Replacing Residues in a Minibinder Against a Head-Tail Connector Protein

The target was a head-tail connector protein from Oscillibacter.

Target sequence: MAELTEERRKTLLAYCRIDEEDPDVSLVPGWYAASVAYMTGAGVSIPQDGTDRRALYDLCINYMVLDKYERRNMTITGPIVAENPAFRQTLNQLKLTEPVPELGTGSGG

Starting binder, the first incumbent: NPDDLLRRYSRKELLDALRARAERRLRSGGLFPATEADFEVAVDRIEKDPELARQQVEAIERAQ

Predicted complex (target, then binder):
């Protein structure tokens, strides 16, 4: 699983515009972990650092964490921001172009 | 030459491979449905990005 490094946490907070003093900042690692788990369940493996594919992956994580932050006062678990076209398109591109074989992962069938 | 790898597969063959993959991956993720536009955009990206193209051709051949 992708570990939340301090550097990544800082960029994530900056993207989401969450102040370090925000009382909900302690929830960010959990939201990050849930977002990574969502990507794995969607069949998207974590790309190598420094690649263009990793940048798209990180953008999806950023968007999901921001969504969780904006909706933090709601009792909603799991579902992702399907209404954002940028998120939908980026995630679908990652899923459609995932180079890792599908054998034994996430099959419902 | 990476571009030569893409010449082995027609656009239709790439689209068909992605459609089959999507049936497995999008369903297993509990995701919003992919449209035909999503598949066309994905193939467009594969055709424009040599690294992505190489990865995708390798993935297609590995799955066969």
């Amino acid at each position: 699983m992708a570990e939340l490094t301090e550097e990544r946490r800082k960029t994530l907070l900056a993207y989401c515009r969450i102040d370090e003093e925000d009382p909900d900042v302690s929830l960010v690692p959990g939201w990050y972990a849930a977002s990574v788990a969502y990507m794995t369940g969607a069949g998207v493996s974590i790309p190598q650092d420094g690649t263009d594919r990793r940048a798209l992956y990180d953008l999806c994580i950023n968007y999901m964490v921001l969504d969780k932050y904006e909706r933090r006062n709601m009792t909603i678990t799991g579902p992702i921001v399907a209404e954002n076209p940028a998120f939908r398109q980026t995630l679908n591109q990652l899923k459609l172009t995932e180079p890792v074989p599908e054998l034994g992962t996430g099959s419902g069938g | 030459n990476p571009d030569d790898l893409l010449r082995r597969y027609s656009r239709k063959e790439l689209l068909d491979a992605l459609r089959a993959r999507a049936e497995r991956r999008l369903r297993s993720g509990g995701l919003f449905p992919a449209t035909e536009a999503d598949f066309e955009v994905a193939v467009d990206r594969i055709e424009k990005d040599p690294e992505l193209a190489r990865q995708q051709v390798e993935a297609i051949e590995r799955a066969q």

Every structure and every effect on binding described here was computed by a structure prediction model, not measured, and real binding may differ.

The first mutant carried one replacement, R25L, in the binder's first helix. It bound the target about as well as the incumbent, probably, so the incumbent stayed. R25 had paired its charge with the target's E102, and its side chain had hydrogen-bonded to the backbone of the target's K95, E98 and V100. L25 kept only a contact with K95, and the neighboring R24 also lost its hold on E102. The greasy contact with K95 may have partly made up for the lost polar ones.

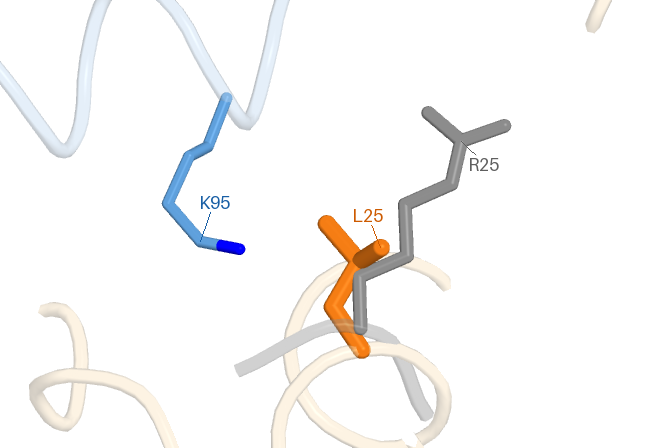
R25L in the binder, with the old side chain in gray, the new one in orange and the target's K95 in blue. These views use one predicted model apiece and draw its polar contacts as dashes; the discussion ignores those that don't recur across predictions.

The next mutant returned to R25 and carried Q56H, in the binder's third helix. This replacement appeared to have no real effect on predicted binding, and it was not kept. Q56 had hydrogen-bonded through its side chain to the backbone of the target's T97 and had rested against that residue. H56 bonded to the backbone of E98 instead and touched T97 and V100. Both side chains are polar and can hydrogen-bond, which probably explains why one could stand in for the other.

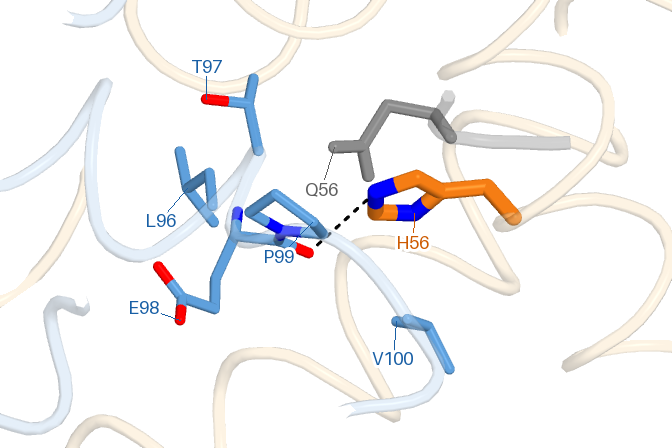
Q56H in the binder, beside the target's L96, T97, E98, P99 and V100.

A third mutant combined A22E, R25L and Q56H, with positions 22 and 25 in the first helix and 56 in the third. Predicted affinity for the target: improved, and this mutant became the incumbent. A22 had made only marginal contact with the target's L96, whereas E22 formed a salt bridge with K95. L25 now touched A42, G43 and K95 of the target, and the whole binder shifted in its modelled pose. Opposite charges at E22 and K95 plausibly helped. R25L and Q56H had each looked neutral alone, but A22E was never tried alone, so the gain belongs to the set.

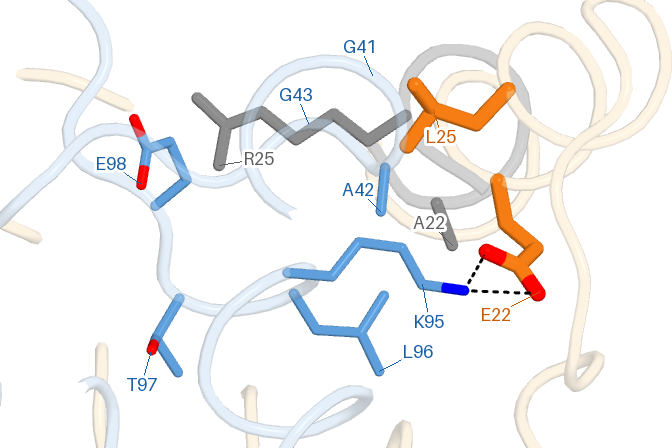
A22E and R25L in the binder, near the target's A42, G43, K95, L96 and E98.

The next mutant added L18I, in the first helix. It bound the target better than the incumbent, probably, and it was carried forward. Both L18 and I18 only grazed the target's L96, so the direct contact explains little. Elsewhere E22 now also rested against K95, and the binder's A34 reached L96, while R45 lost its contact with T97. Leucine and isoleucine are equally greasy and differ only in shape, so the cause remains unclear.

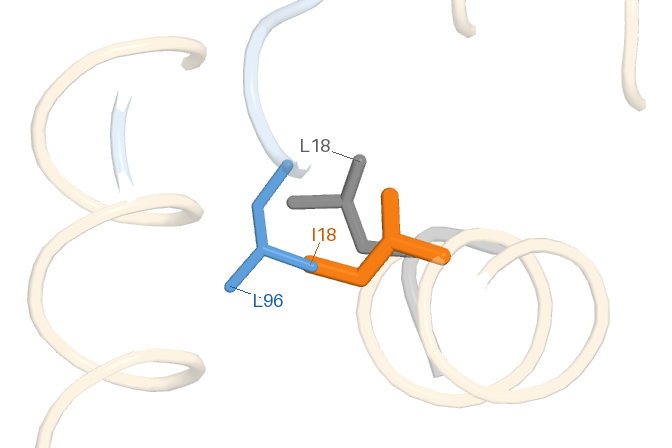
L18I in the binder, beside the target's L96.

Next came a mutant with E22D in the first helix, A34N in the loop after it and V41I in the second helix. Together these replacements appeared to impair predicted binding severely, and the incumbent stayed. In the incumbent, E22 paired with the target's K95, A34 touched L96 and V41 touched Q93. The model gave no reliable placement for the mutant, so its new contacts cannot be read. Aspartate keeps the charge of glutamate but is shorter, which may have weakened the pairing with K95; the trial cannot separate the three changes.

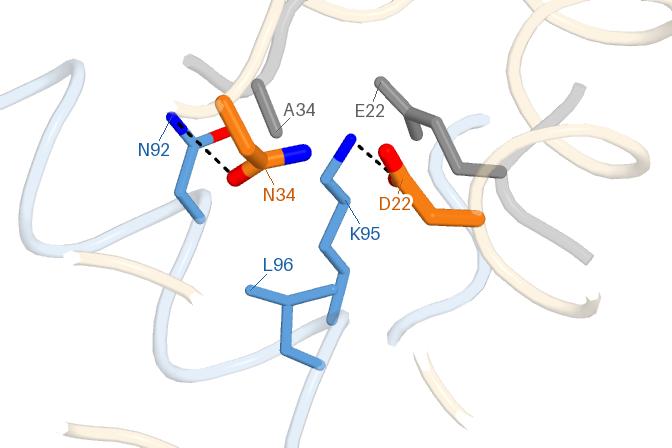
E22D and A34N in the binder, near the target's N92, K95 and L96.

The following mutant carried R21Y alone, in the first helix. Predicted affinity for the target: greatly reduced, and the replacement was dropped. The side chain of R21 had hydrogen-bonded to the backbone of the target's G43 and K95 and had lain against E98. Y21 lost all of that and touched P101 and L103 instead, and the binder's R54 also lost its salt bridge with E102. Tyrosine has no positive charge to offer near the acidic E98, a likely part of the loss.

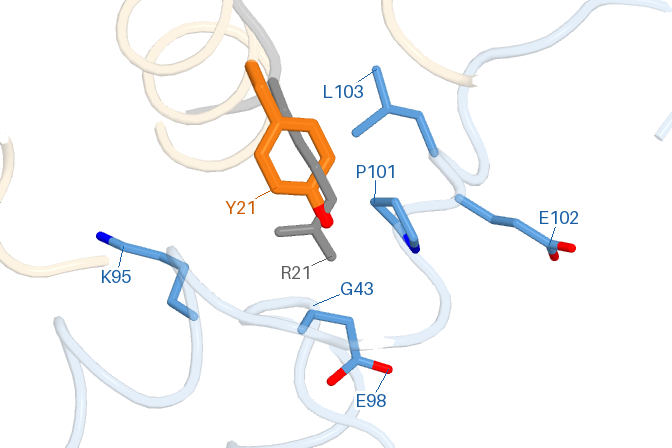
R21Y in the binder, near the target's G43, K95, E98, P101 and L103.

The next mutant carried E22N and L25Y in the first helix and L31T in the loop that follows. It bound the target far worse than the incumbent, probably, and was set aside. E22 had paired with K95, L25 had touched A42, G43 and K95, and L31 had touched Y38, all on the target. No trustworthy pose emerged for the mutant. Asparagine has no charge to pair with K95, which may have contributed, but the three replacements were not separated.

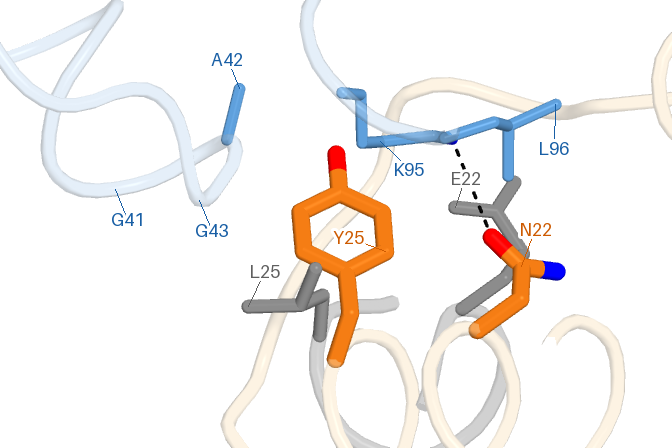
E22N and L25Y in the binder, near the target's A42, G43 and K95.

Then came F32M, in the loop between the first and second helices. This replacement appeared to have no clear effect on predicted binding, and F32 was retained. F32 had sat against Y38, A82, F87, R88 and L91 of the target. M32 gave up Y38 but held the other four, and its backbone hydrogen-bonded to K95. Methionine is also large and greasy, which probably let it fill much the same role. The salt bridge from the binder's R54 to E102 disappeared here too, without an apparent cost.

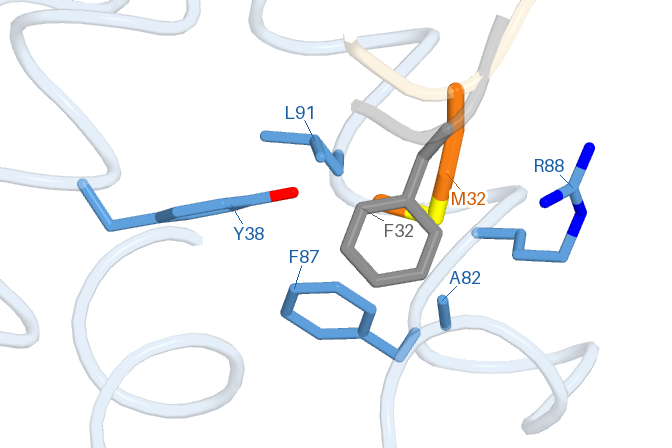
F32M in the binder, among the target's Y38, A82, F87, R88 and L91.

The next mutant changed three neighbors in that same loop: L31W, F32N and P33N. Predicted affinity for the target: sharply reduced, and the incumbent stayed. L31 had touched the target's Y38, F32 had filled the greasy patch just described, and the backbone of P33 had hydrogen-bonded to R88. The model could not place the mutant with confidence. Asparagine at 32 is small and polar, a poor match for F87 and L91, though the blame cannot be assigned to it alone.

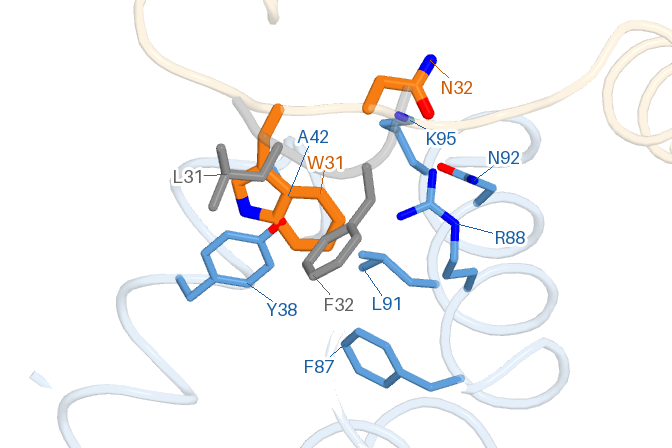
L31W and F32N in the binder, laid onto the earlier design's pose near the target's Y38, F87, L91 and K95.

Position 32 was changed again, this time by itself, in F32Y. This mutant bound the target about as well as the incumbent, probably, and was not adopted. Y32 still touched Y38, F87 and L91 of the target and gave up A82 and R88, while its backbone hydrogen-bonded to K95. Tyrosine keeps the aromatic ring of phenylalanine, which likely preserved most of the fit.

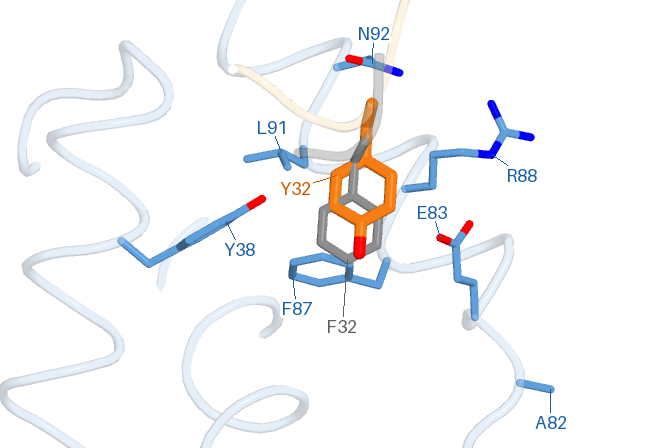
F32Y in the binder, among the target's Y38, A82, F87, R88 and L91.

The next mutant carried P33S in the loop, with R54Y and H56N in the third helix. These replacements together appeared to impair predicted binding badly, and none was kept. R54 had formed a salt bridge with the target's E102, and the side chain of H56 had bonded to the backbone of E98 and touched V100. The mutant had no dependable modelled pose. Tyrosine cannot replace the charge of R54, one possible factor among the three.

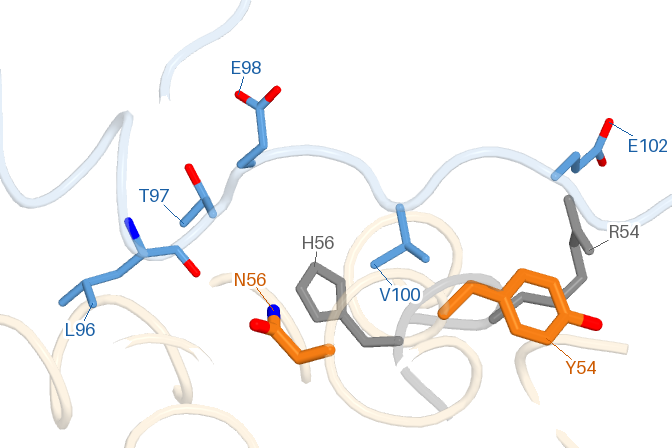
R54Y and H56N in the binder, laid onto the earlier design's pose near the target's E98, V100 and E102.

Another mutant carried F32Y and A34Y in the loop, with R54Y in the third helix. Predicted affinity for the target: much reduced, and the incumbent stayed. Again the model settled on no reliable pose. F32Y had looked neutral alone, so suspicion falls on the other two or on the combination. A34 was a small residue touching the target's L96, and tyrosine may simply have been too bulky there.

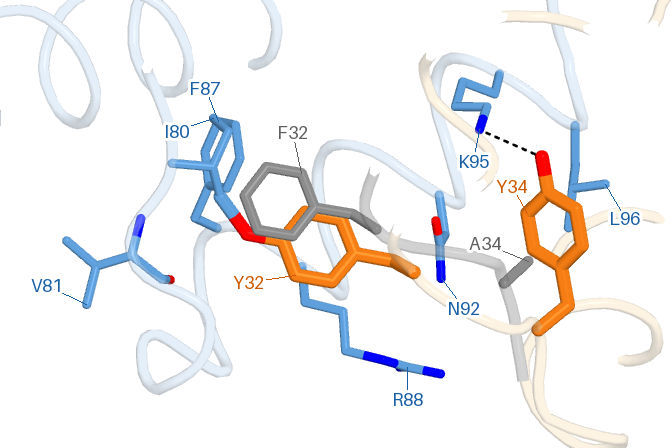
F32Y and A34Y in the binder, near the target's F87, R88, N92, K95 and L96.

The next mutant carried L25Y in the first helix, with F32S and A34V in the loop. It bound the target far worse than the incumbent, probably, and was dropped. L25 had touched A42, G43 and K95 of the target, F32 its greasy patch and A34 its L96; none of these contacts could be traced in the mutant. Serine is too small and polar to replace the phenylalanine ring, which may explain part of the loss.

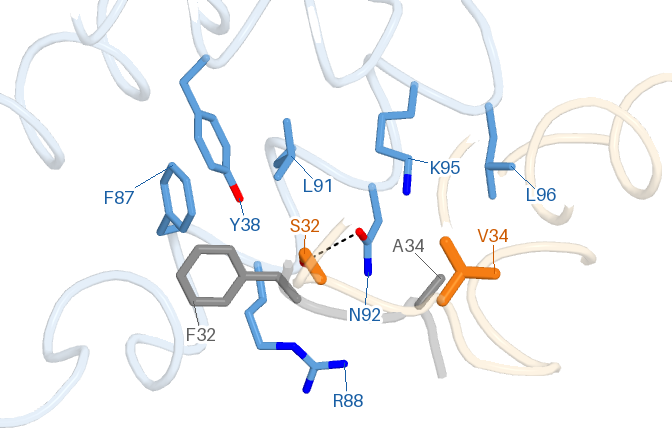
F32S and A34V in the binder, near the target's Y38, F87, L91 and L96.

A further mutant carried A34M in the loop, I46W in the second helix and Q55I in the third. Together they appeared to impair predicted binding severely, and the incumbent stayed. I46 had touched the target's T97, while the side chain of Q55 had hydrogen-bonded to the backbone of V100. The mutant's pose was not reliable. Isoleucine's side chain cannot form that hydrogen bond, and this may have mattered, but two larger side chains arrived at the same time.

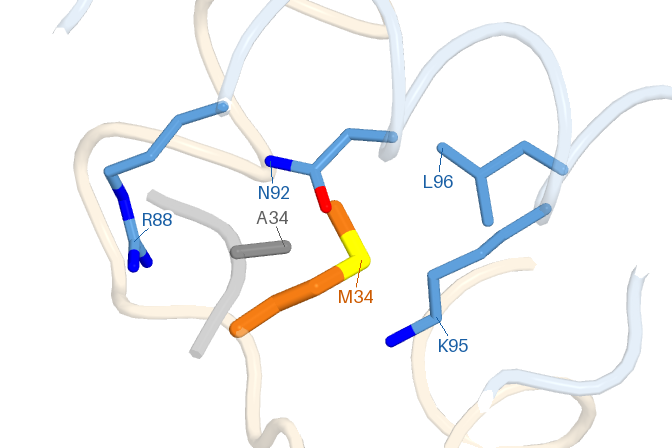
A34M in the binder, near the target's R88, N92, K95 and L96.

The next mutant carried L31T in the loop, R45Y in the second helix and I60Y in the third. Predicted affinity for the target: improved, and all three replacements were carried forward. L31 had touched only the target's Y38; T31 touched A42 and K95 and hydrogen-bonded to K95. Position 45 moved from Q93 to T97, and position 60 had no steady contact before or after. Threonine's hydroxyl, which leucine lacks, probably suited K95, though the gain cannot be divided among the three.

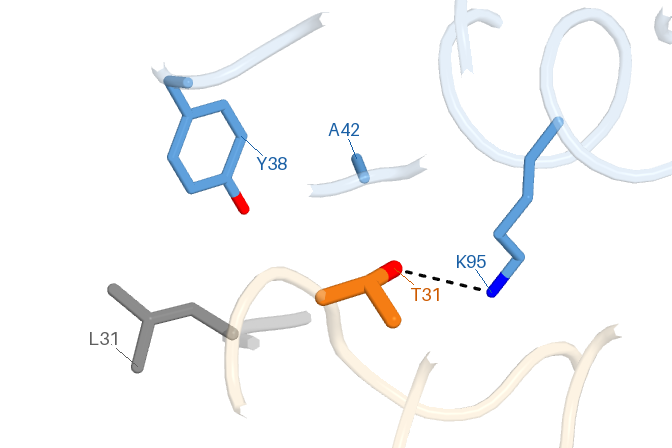
L31T in the binder, beside the target's Y38, A42 and K95.

One more mutant carried R21A, in the first helix. It bound the target far worse than the incumbent, probably, and R21 was kept. A21 had no steady contact with the target, so the bonds to the backbone of G43 and K95 and the contact with E98 were gone. The modelled pose shifted, and E22, L25 and T31 each lost a contact. Alanine is small and uncharged, so it probably could not do the work of arginine.

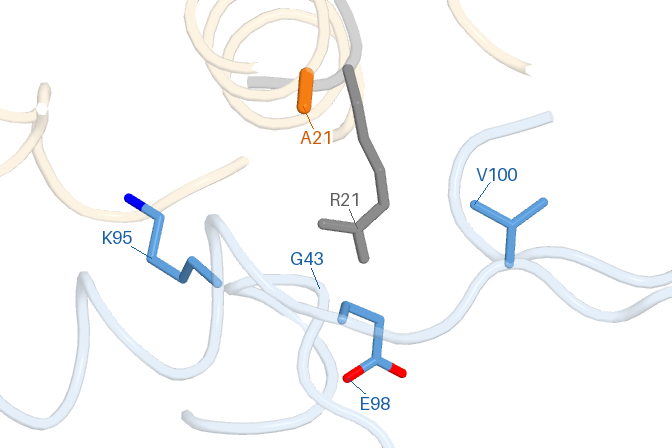
R21A in the binder, near the target's G43, K95, E98 and V100.

The best design overall was therefore the incumbent that combined L18I, A22E, R25L, L31T, R45Y, Q56H and I60Y. It was predicted to bind far better than the starting binder.

Final binder: NPDDLLRRYSRKELLDAIRAREERLLRSGGTFPATEADFEVAVDYIEKDPELARQHVEAYERAQ

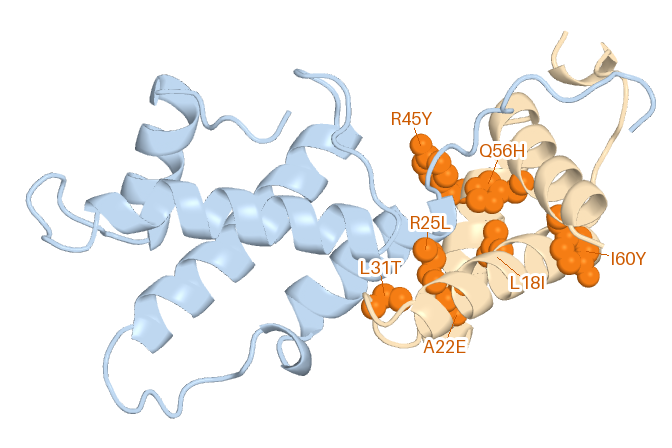
The whole final complex, with the target in pale blue, the binder in pale orange and the side chains that differ from the start as orange spheres.

For this target, the predictions most clearly favored arginine at position 21, where both tyrosine and alanine, each tried alone, were costly. It reached the backbone of the target's G43 and K95 and lay near the acidic E98. K95 was the center of the site: the final design met it with an acid at 22, leucine at 25 and threonine at 31. Glutamate at 22 looked favorable, but it arrived in a group, and the shorter or uncharged versions also failed in groups.

Position 32 called for a large, greasy side chain against F87 and L91; phenylalanine, methionine and tyrosine were predicted to serve about equally, while asparagine and serine appeared only in mutants that did badly. Position 34 is best left as alanine, since every replacement there sat in a failing group, although none was tested alone. The same caution applies to tyrosine at 25.

In the third helix, polar side chains at 55 and 56 reached the backbone of V100 and E98, and either glutamine or histidine seemed to suit 56. Arginine at 54 could pair with E102, but the evidence that this pairing matters is mixed. In the second helix, D38 bonded to N92, and F39 and A42 rested against the target's L96; these three were never varied, so their importance is only inferred. The predictions advise against removing the charge at 21, putting small polar residues at 32, or changing several contact positions at once without testing them singly.